The binder covers a mixed surface on a DUF695 domain-containing protein from Roseobacteraceae. Helices present leucines, a methionine and a phenylalanine among acidic side chains, and a neighbouring loop and strand offer exposed backbone and more negative charge.

Target sequence: MKVNFYVIQRYLSWLTEGRGASNPETIDDWETYEVDMDAMIREARQNGDEDLLMLAIDSLVADPDGRIDEFVGHVYAFTDEDLGDLFSHAFEYIWPDAVLSAPGEGPDYQFVPMSDEEWAARKGG

Starting nanobody (VHH): QVQLQESGGGLVQPGGSLRLSCAASGLTTDRYIMGWFRQAPGKEREFVAMILWSEGLTDYADSVKGRFTISRDNGKNTVYLQMDSLKPEDTAVYYCAATTEISPQYRRPESYDSWGQGTQVTVSS

The predicted pose of the binder on its target:
């Protein structure tokens, strides 16, 4: 299934380009990121994108396959593993009653650039 | 409670097509997943396809990708499974399932709390 890369990038930018991510020594201190996590999910809920975001994060954590690097700016050289750990914590923090997929068992999504019109047309009704 | 009714099963020759329907009633929200599962004699129920209703996101088992298409009827709580290029291995009872508890584990039957009665699909060689 194709998902609009720019929509997901906007949400994840709270974590990858926010206050916590500006210092590489904080990547293992995920409580520092909770303000960014709260901002991310607040925006997703306001836009009706909460379920989309949940499944997108699960897909990236369960099967990174180099895709996490596509969302990250080049300000810091965080590894896919470090960002995968951050995304896993964000999932558990935001949706404590949900369970992440096992490696390789997550949603099989392709994140592709789309215009707002292309993305809206995909949703249909 | 959510009630699900499948229809459209039958007998078809290899390479033929069928379209299954699943009508849902009792849903009070548009935040739900509908899925198709199948069970061949002596086998466990296996995932076929899903749709996240509100977003229109879909996923498929590898064994049916490119041959089966899940879709929804805008304005109704009805999903369809178009099955093309049918093979003897597709012979099974096909079940519609639904849940309002959104989860990445939508390939697992235990993630669904409402089930239809099933419709038989037989692909004769």
């Amino acid at each position: 299934m194709k998902v609009n890369f720019y929509v997901i990038q906007r949400y994840l930018s709270w974590l990858t380009e926010g206050r916590g991510a500006s210092n590489p020594e904080t990547i293992d201190d995920w409580e520092t990121y909770e303000v960014d996590m709260d901002a991310m999910i607040r925006e997703a809920r306001q836009n009706g994108d909460e379920d989309l975001l949940m499944l997108a994060i699960d897909s990236l954590v369960a099967d990174p396959d180099g895709r996490i690097d596509e969302f990250v700016g080049h300000v810091y050289a965080f590894t896919d593993e470090d960002l995968g750990d951050l995304f896993s914590h964000a999932f558990e923090y935001i949706w404590p009653d949900a369970v992440l997929s096992a490696p390789g068992e997550g949603p099989d999504y392709q994140f592709v650039p789309m215009s707002d019109e292309e993305w809206a047309a995909r949703k249909g009704g | 409670q959510v009630q699900l009714q499948e229809s459209g099963g039958g007998l078809v020759q290899p390479g033929g097509s069928l379209r299954l329907s699943c009508a849902a009633s009792g849903l009070t929200t548009d935040r739900y997943i509908m899925g198709w599962f199948r069970q061949a004699p002596g086998k466990e129920r296996e995932f076929v396809a899903m749709i996240l209703w509100s977003e229109g996101l879909t996923d498929y088992a590898d064994s049916v990708k490119g041959r089966f298409t899940i879709s929804r009827d805008n304005g109704k709580n009805t999903v369809y499974l178009q099955m093309d290029s049918l093979k003897p291995e597709d012979t099974a009872v096909y079940y519609c399932a639904a849940t309002t508890e959104i989860s990445p584990q939508y390939r697992r039957p235990e993630s669904y709390d409402s089930w239809g009665q099933g419709t038989q699909v037989t692909v004769s060689s």

Numbering is sequential along each chain, not by an antibody scheme. All structures and outcomes here come from computation, not experiment.

At the start, the binder's R31 (CDR1) pairs with target D51, and its L57 (CDR2) rests on target M1 and L52. CDR3 reaches from the helices to the target loop spanning V99 to P107.

## Step 1: R107K

R107K, in CDR3, is predicted to strengthen binding and becomes the running best. The arginine hydrogen-bonds to the backbone of target E105, whereas the lysine only grazes E105 and G106. Binder L57 gains packing on target L55 and Y109, so the benefit may be indirect.

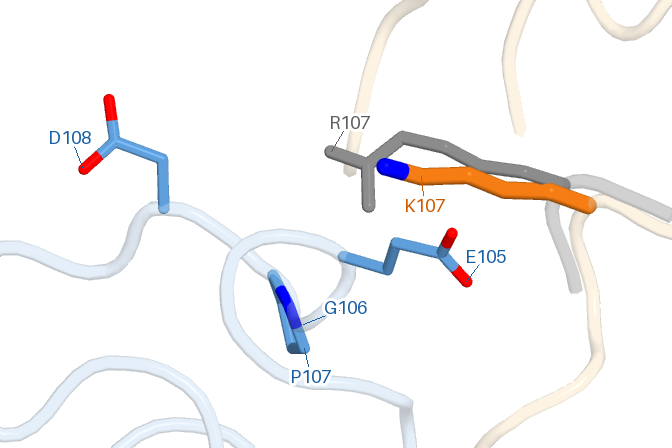
R107K beside target E105 to D108, with the old side chain gray, the new one orange and target residues blue. Each close-up shows one of several predicted models, with close polar atoms joined by dashes; the description keeps to bonds found in a majority of the models.

## Step 2: S54D+T58V

The CDR2 pair S54D+T58V ranks far lower and is dropped. Binder S54 lightly touches target D51 and K123, and binder T58 brushes target M1 and Y109. The variant has no reliable pose, so repulsion between the new aspartate and target D51 is only a possibility.

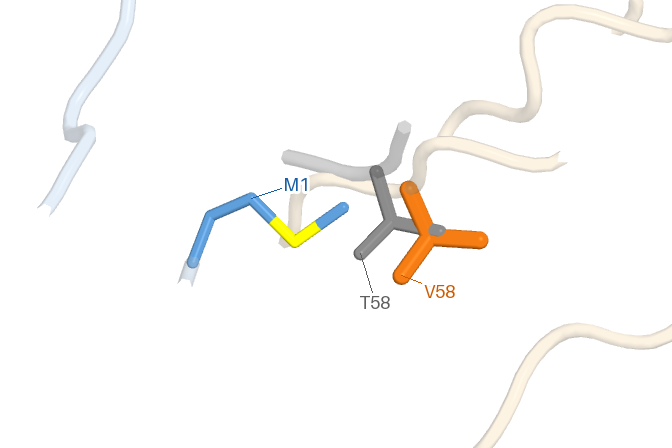
T58V near target M1.

## Step 3: S54N+E55L

With S54N+E55L, predicted binding is stronger, and both mutations are kept. Binder E55 forms a salt bridge with target K123 but lies close to target D49. Leucine gives up both the attraction and the repulsion while still packing on target L52, plausibly a good trade on an acidic surface. Binder N54 just skims target K123.

Packing on target D51 passes from binder L52 to R31, which loses a salt bridge to target E50. Binder L57 stops packing on target L55.

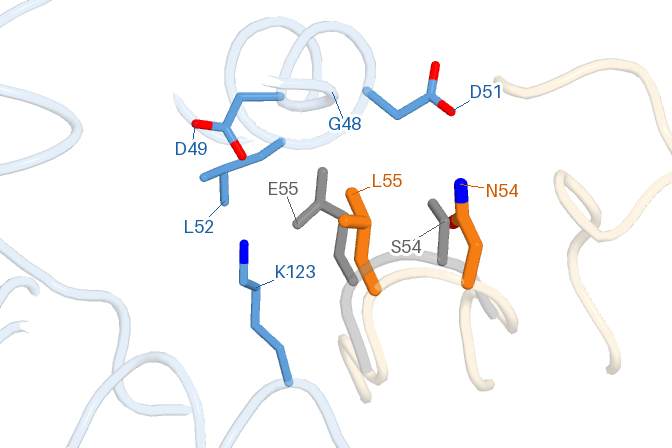
S54N+E55L among target G48, D49, D51, L52 and K123.

## Step 4: N54S+E101K

N54S+E101K is predicted to be neutral, leaving the running best unchanged. The restored serine makes no lasting contact, nor does CDR3 position 101 with either charge. This hints that E55L matters more than S54N in the previous step, though neither is tested alone.

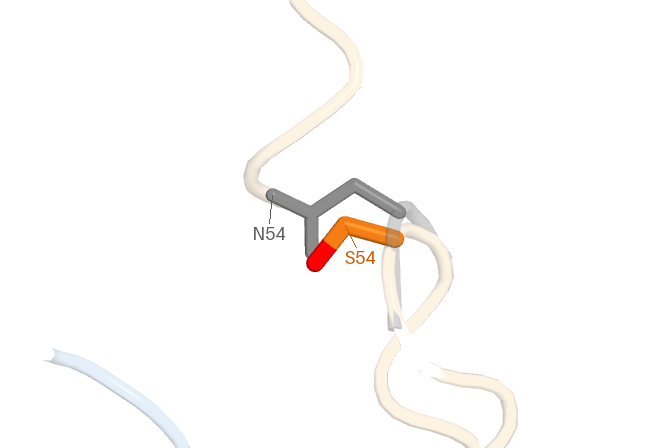
N54S, with no target residue close enough to draw.

## Step 5: L57N+T58S

L57N+T58S is predicted to bind far more weakly and is set aside. The asparagine keeps contact with target M1 and hydrogen-bonds to the backbone of target K2, but loses leucine's packing on target L52. Binder position 58 stays peripheral, while binder R31 loses packing on target D51 and framework R72 loses its bond to the target K123 backbone. A new hydrogen bond apparently cannot repay these losses.

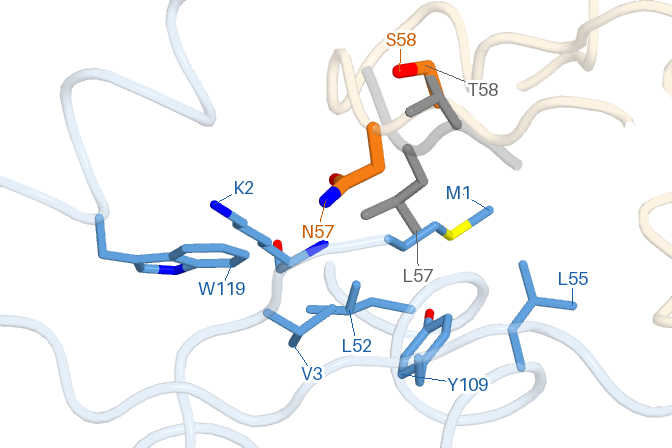
L57N+T58S with target residues including M1, K2 and L52.

## Step 6: L57S+S103G

Predicted binding is much weaker with L57S+S103G, which is not kept. No dependable pose emerges. Serine may be too small and polar to replace leucine against target M1 and L52, and glycine may loosen CDR3 where it skirts target M54 and L55. The two effects cannot be separated.

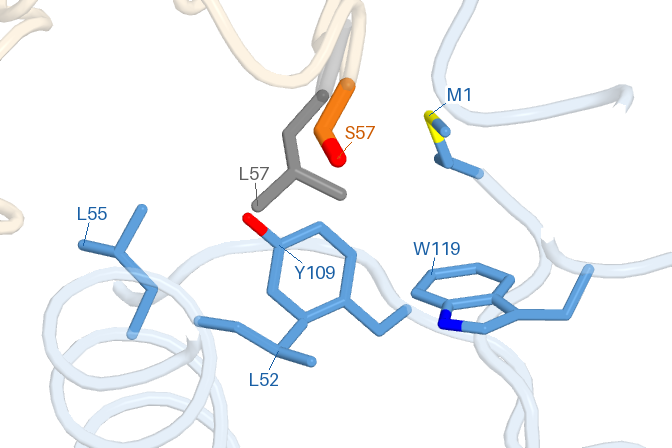
L57S laid onto the earlier pose, with target M1, L52, L55, Y109 and W119.

## Step 7: D59R

D59R, in CDR2, is predicted to be strongly deleterious, so the aspartate stays. It makes only glancing contact with target P107 and D108. Although arginine looks like a natural partner for that acid, the variant cannot be placed confidently, and the contacts do not explain the result.

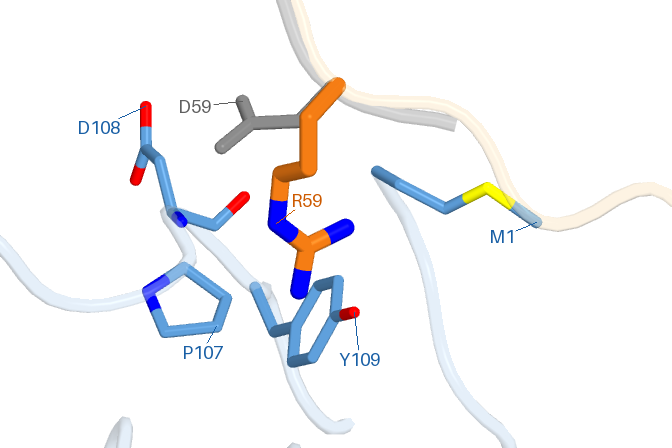
D59R laid onto the earlier pose, near target M1, P107, D108 and Y109.

## Step 8: Q105Y

Q105Y ranks far below the running best and is discarded. This CDR3 glutamine hydrogen-bonds to the backbone of target V99 and L100. A rigid aromatic ring may fit poorly along that loop, although there is no trustworthy pose to confirm it.

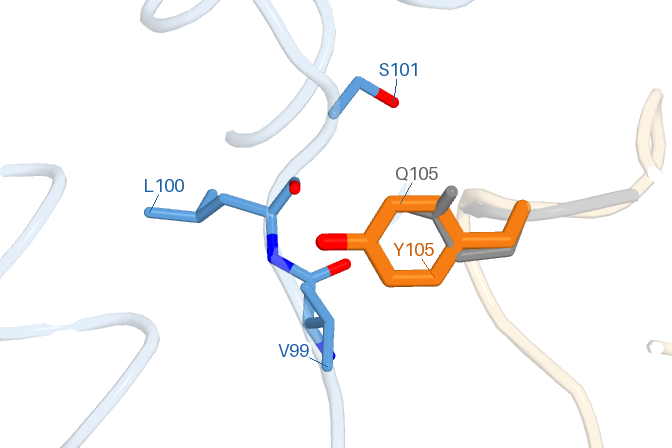
Q105Y laid onto the earlier pose, beside target V99, L100 and S101.

## Step 9: S103T+Q105R

S103T+Q105R is predicted to bind more tightly and becomes the running best. The arginine keeps the hydrogen bond to the target L100 backbone and lies against target V99 and S101, as suits a long, flexible chain with a polar tip. The threonine scarcely meets target L55.

The backbone of binder P104 now bonds to target S101, and binder D59 bonds to the backbone of target D108 despite their like charges. The contacts point toward the arginine, but the gain belongs to the pair.

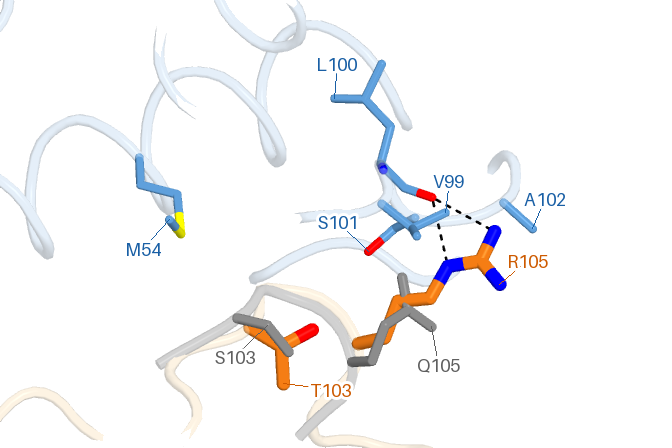
S103T+Q105R with target M54 and V99 to A102.

## Step 10: R31G

R31G is predicted to weaken binding greatly and is rejected. Glycine removes the CDR1 salt bridge to target D51, leaving only faint contact. As a single mutation, it is good evidence that this arginine helps anchor the modelled interface.

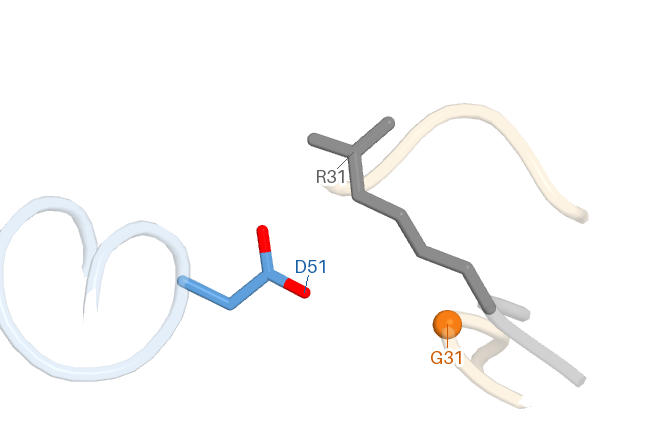
R31G opposite target D51.

## Step 11: P104V+R105G

P104V+R105G ranks much lower, and the running best stands. Valine keeps proline's contacts with target D58 and F91, exchanges target L55 for M54 and loses the backbone bond to target S101. Glycine gives up the arginine's hold on the target loop. Binder K107 gains a bond to the target E105 backbone, but binder D59 loses its bond to target D108. Both lost contacts and a floppier CDR3 could contribute.

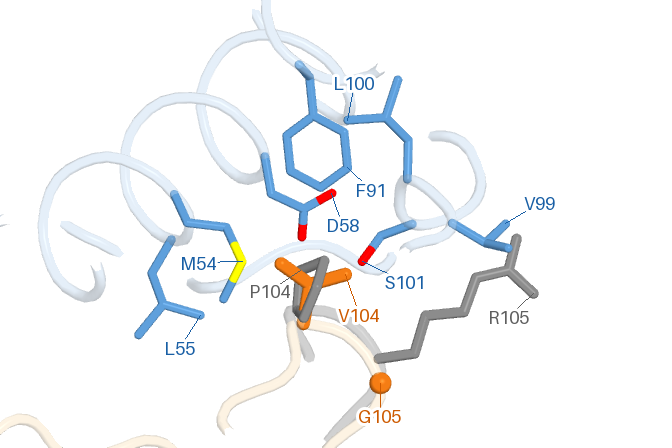
P104V+R105G with target M54, L55, D58, F91 and V99 to S101.

## Step 12: L52A

Predicted binding is far weaker with the CDR2 mutation L52A, so the leucine is retained. It only brushes target D51 and L55, yet with alanine those touches vanish and binder L57 no longer packs on target L52. The binder's L52 may therefore brace its own loop.

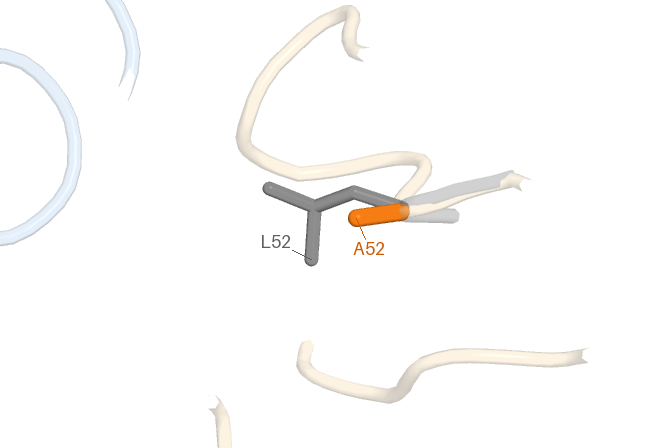
L52A, with the old binder laid onto the new pose and no target residue close enough to draw.

## Step 13: R31N+R105N

R31N+R105N is predicted to be highly deleterious and is not carried forward. Binder N31 offers target D51 a hydrogen bond in place of a salt bridge. Binder N105 bonds to the target V99 backbone but lacks the arginine's packing, and binder L57 slips off target L52. Polarity alone seems a poor substitute for charge and reach.

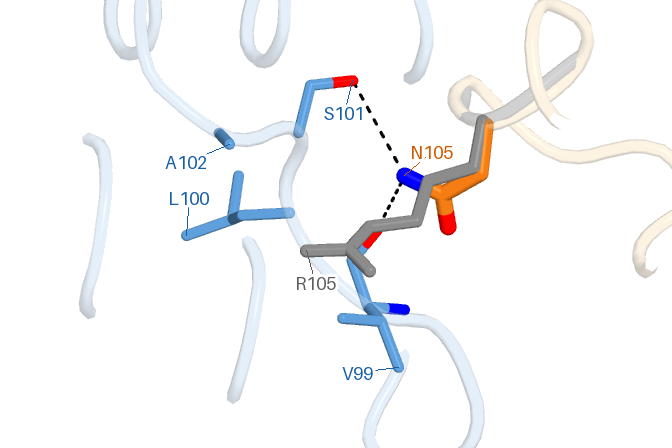
R105N beside target V99 to A102.

## Step 14: L55Y+T103W

L55Y+T103W is predicted to bind much more weakly and is dropped. The tyrosine still packs on target L52, adds packing on target D49 and K123, and hydrogen-bonds to D49 and the target G48 backbone. The tryptophan reaches target D97 and A98. These added contacts do not explain the decline, though the bulk may shift the binder, whose L57 again loses target L52.

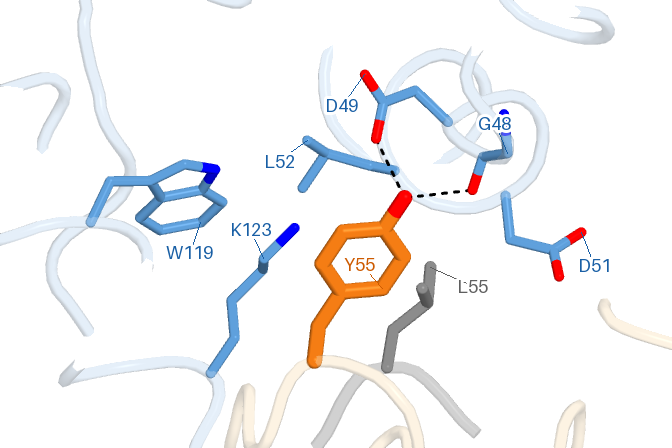
L55Y among target G48, D49, D51, L52, W119 and K123.

## Step 15: D59K+I102N

D59K+I102N ranks far lower and is set aside, with no credible pose. It replaces both the aspartate bonded to the target D108 backbone and the CDR3 isoleucine resting on target D51. The result echoes D59R, but either mutation could be responsible.

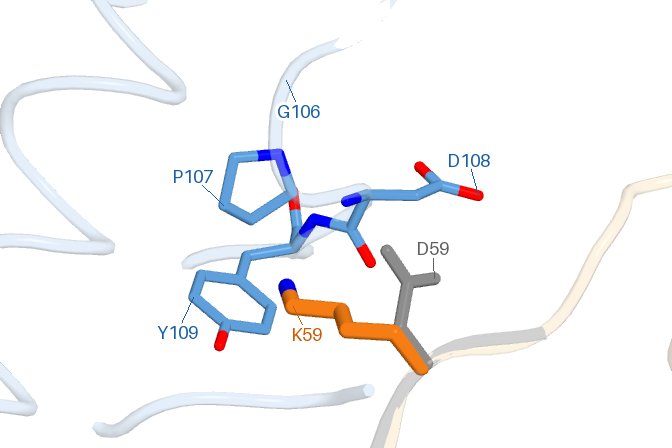
D59K laid onto the earlier pose, beside target G106 to Y109.

## Step 16: L57A

L57A is predicted to weaken binding sharply and is not kept. Alanine still meets target M1 but falls short of target L52. Together with the asparagine and serine variants, this suggests that the position needs a nonpolar side chain large enough to span both.

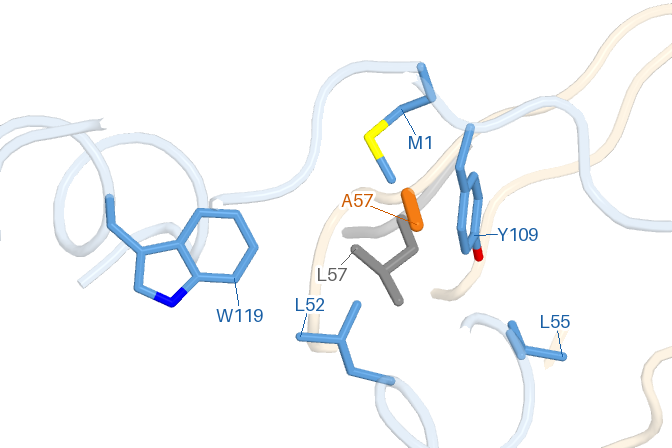
L57A with target M1, L52, L55, Y109 and W119.

## What this target wants

The overall best design comes from step 9. It carries S54N+E55L+S103T+Q105R+R107K, ranks far higher than the start and has a confidently predicted interface.

Final sequence: QVQLQESGGGLVQPGGSLRLSCAASGLTTDRYIMGWFRQAPGKEREFVAMILWNLGLTDYADSVKGRFTISRDNGKNTVYLQMDSLKPEDTAVYYCAATTEITPRYKRPESYDSWGQGTQVTVSS

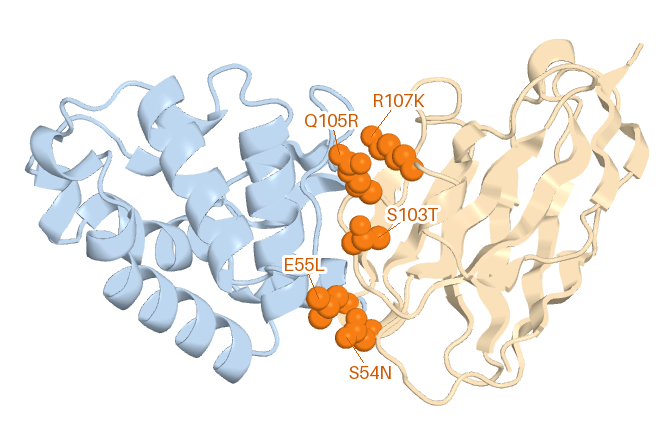
The final complex, with the target pale blue, the binder pale orange and side chains that differ from the start as orange spheres.

Against the target's helices, the predictions favor binder R31 paired with target D51 and a nonpolar CDR2. There, binder L57 spans target M1 and L52, binder L55 also covers target L52, and binder L52 probably supports the loop. From CDR3, I102 rests on target D51, and P104 sits on target L55, D58 and F91.

Along the target's loop and strand, they favor a long hydrogen-bond donor such as arginine at binder position 105, lysine over arginine at 107, and aspartate at 59. Binder Y106 packs on target P107, while binder R108 and K65 form salt bridges with target E105 and D108, respectively, though no mutation tests these roles.

The predictions disfavor shortening binder R31, L52 or L57, placing a positive charge at 59 or tyrosine at 105, and adding bulky aromatics at 55 and 103 together.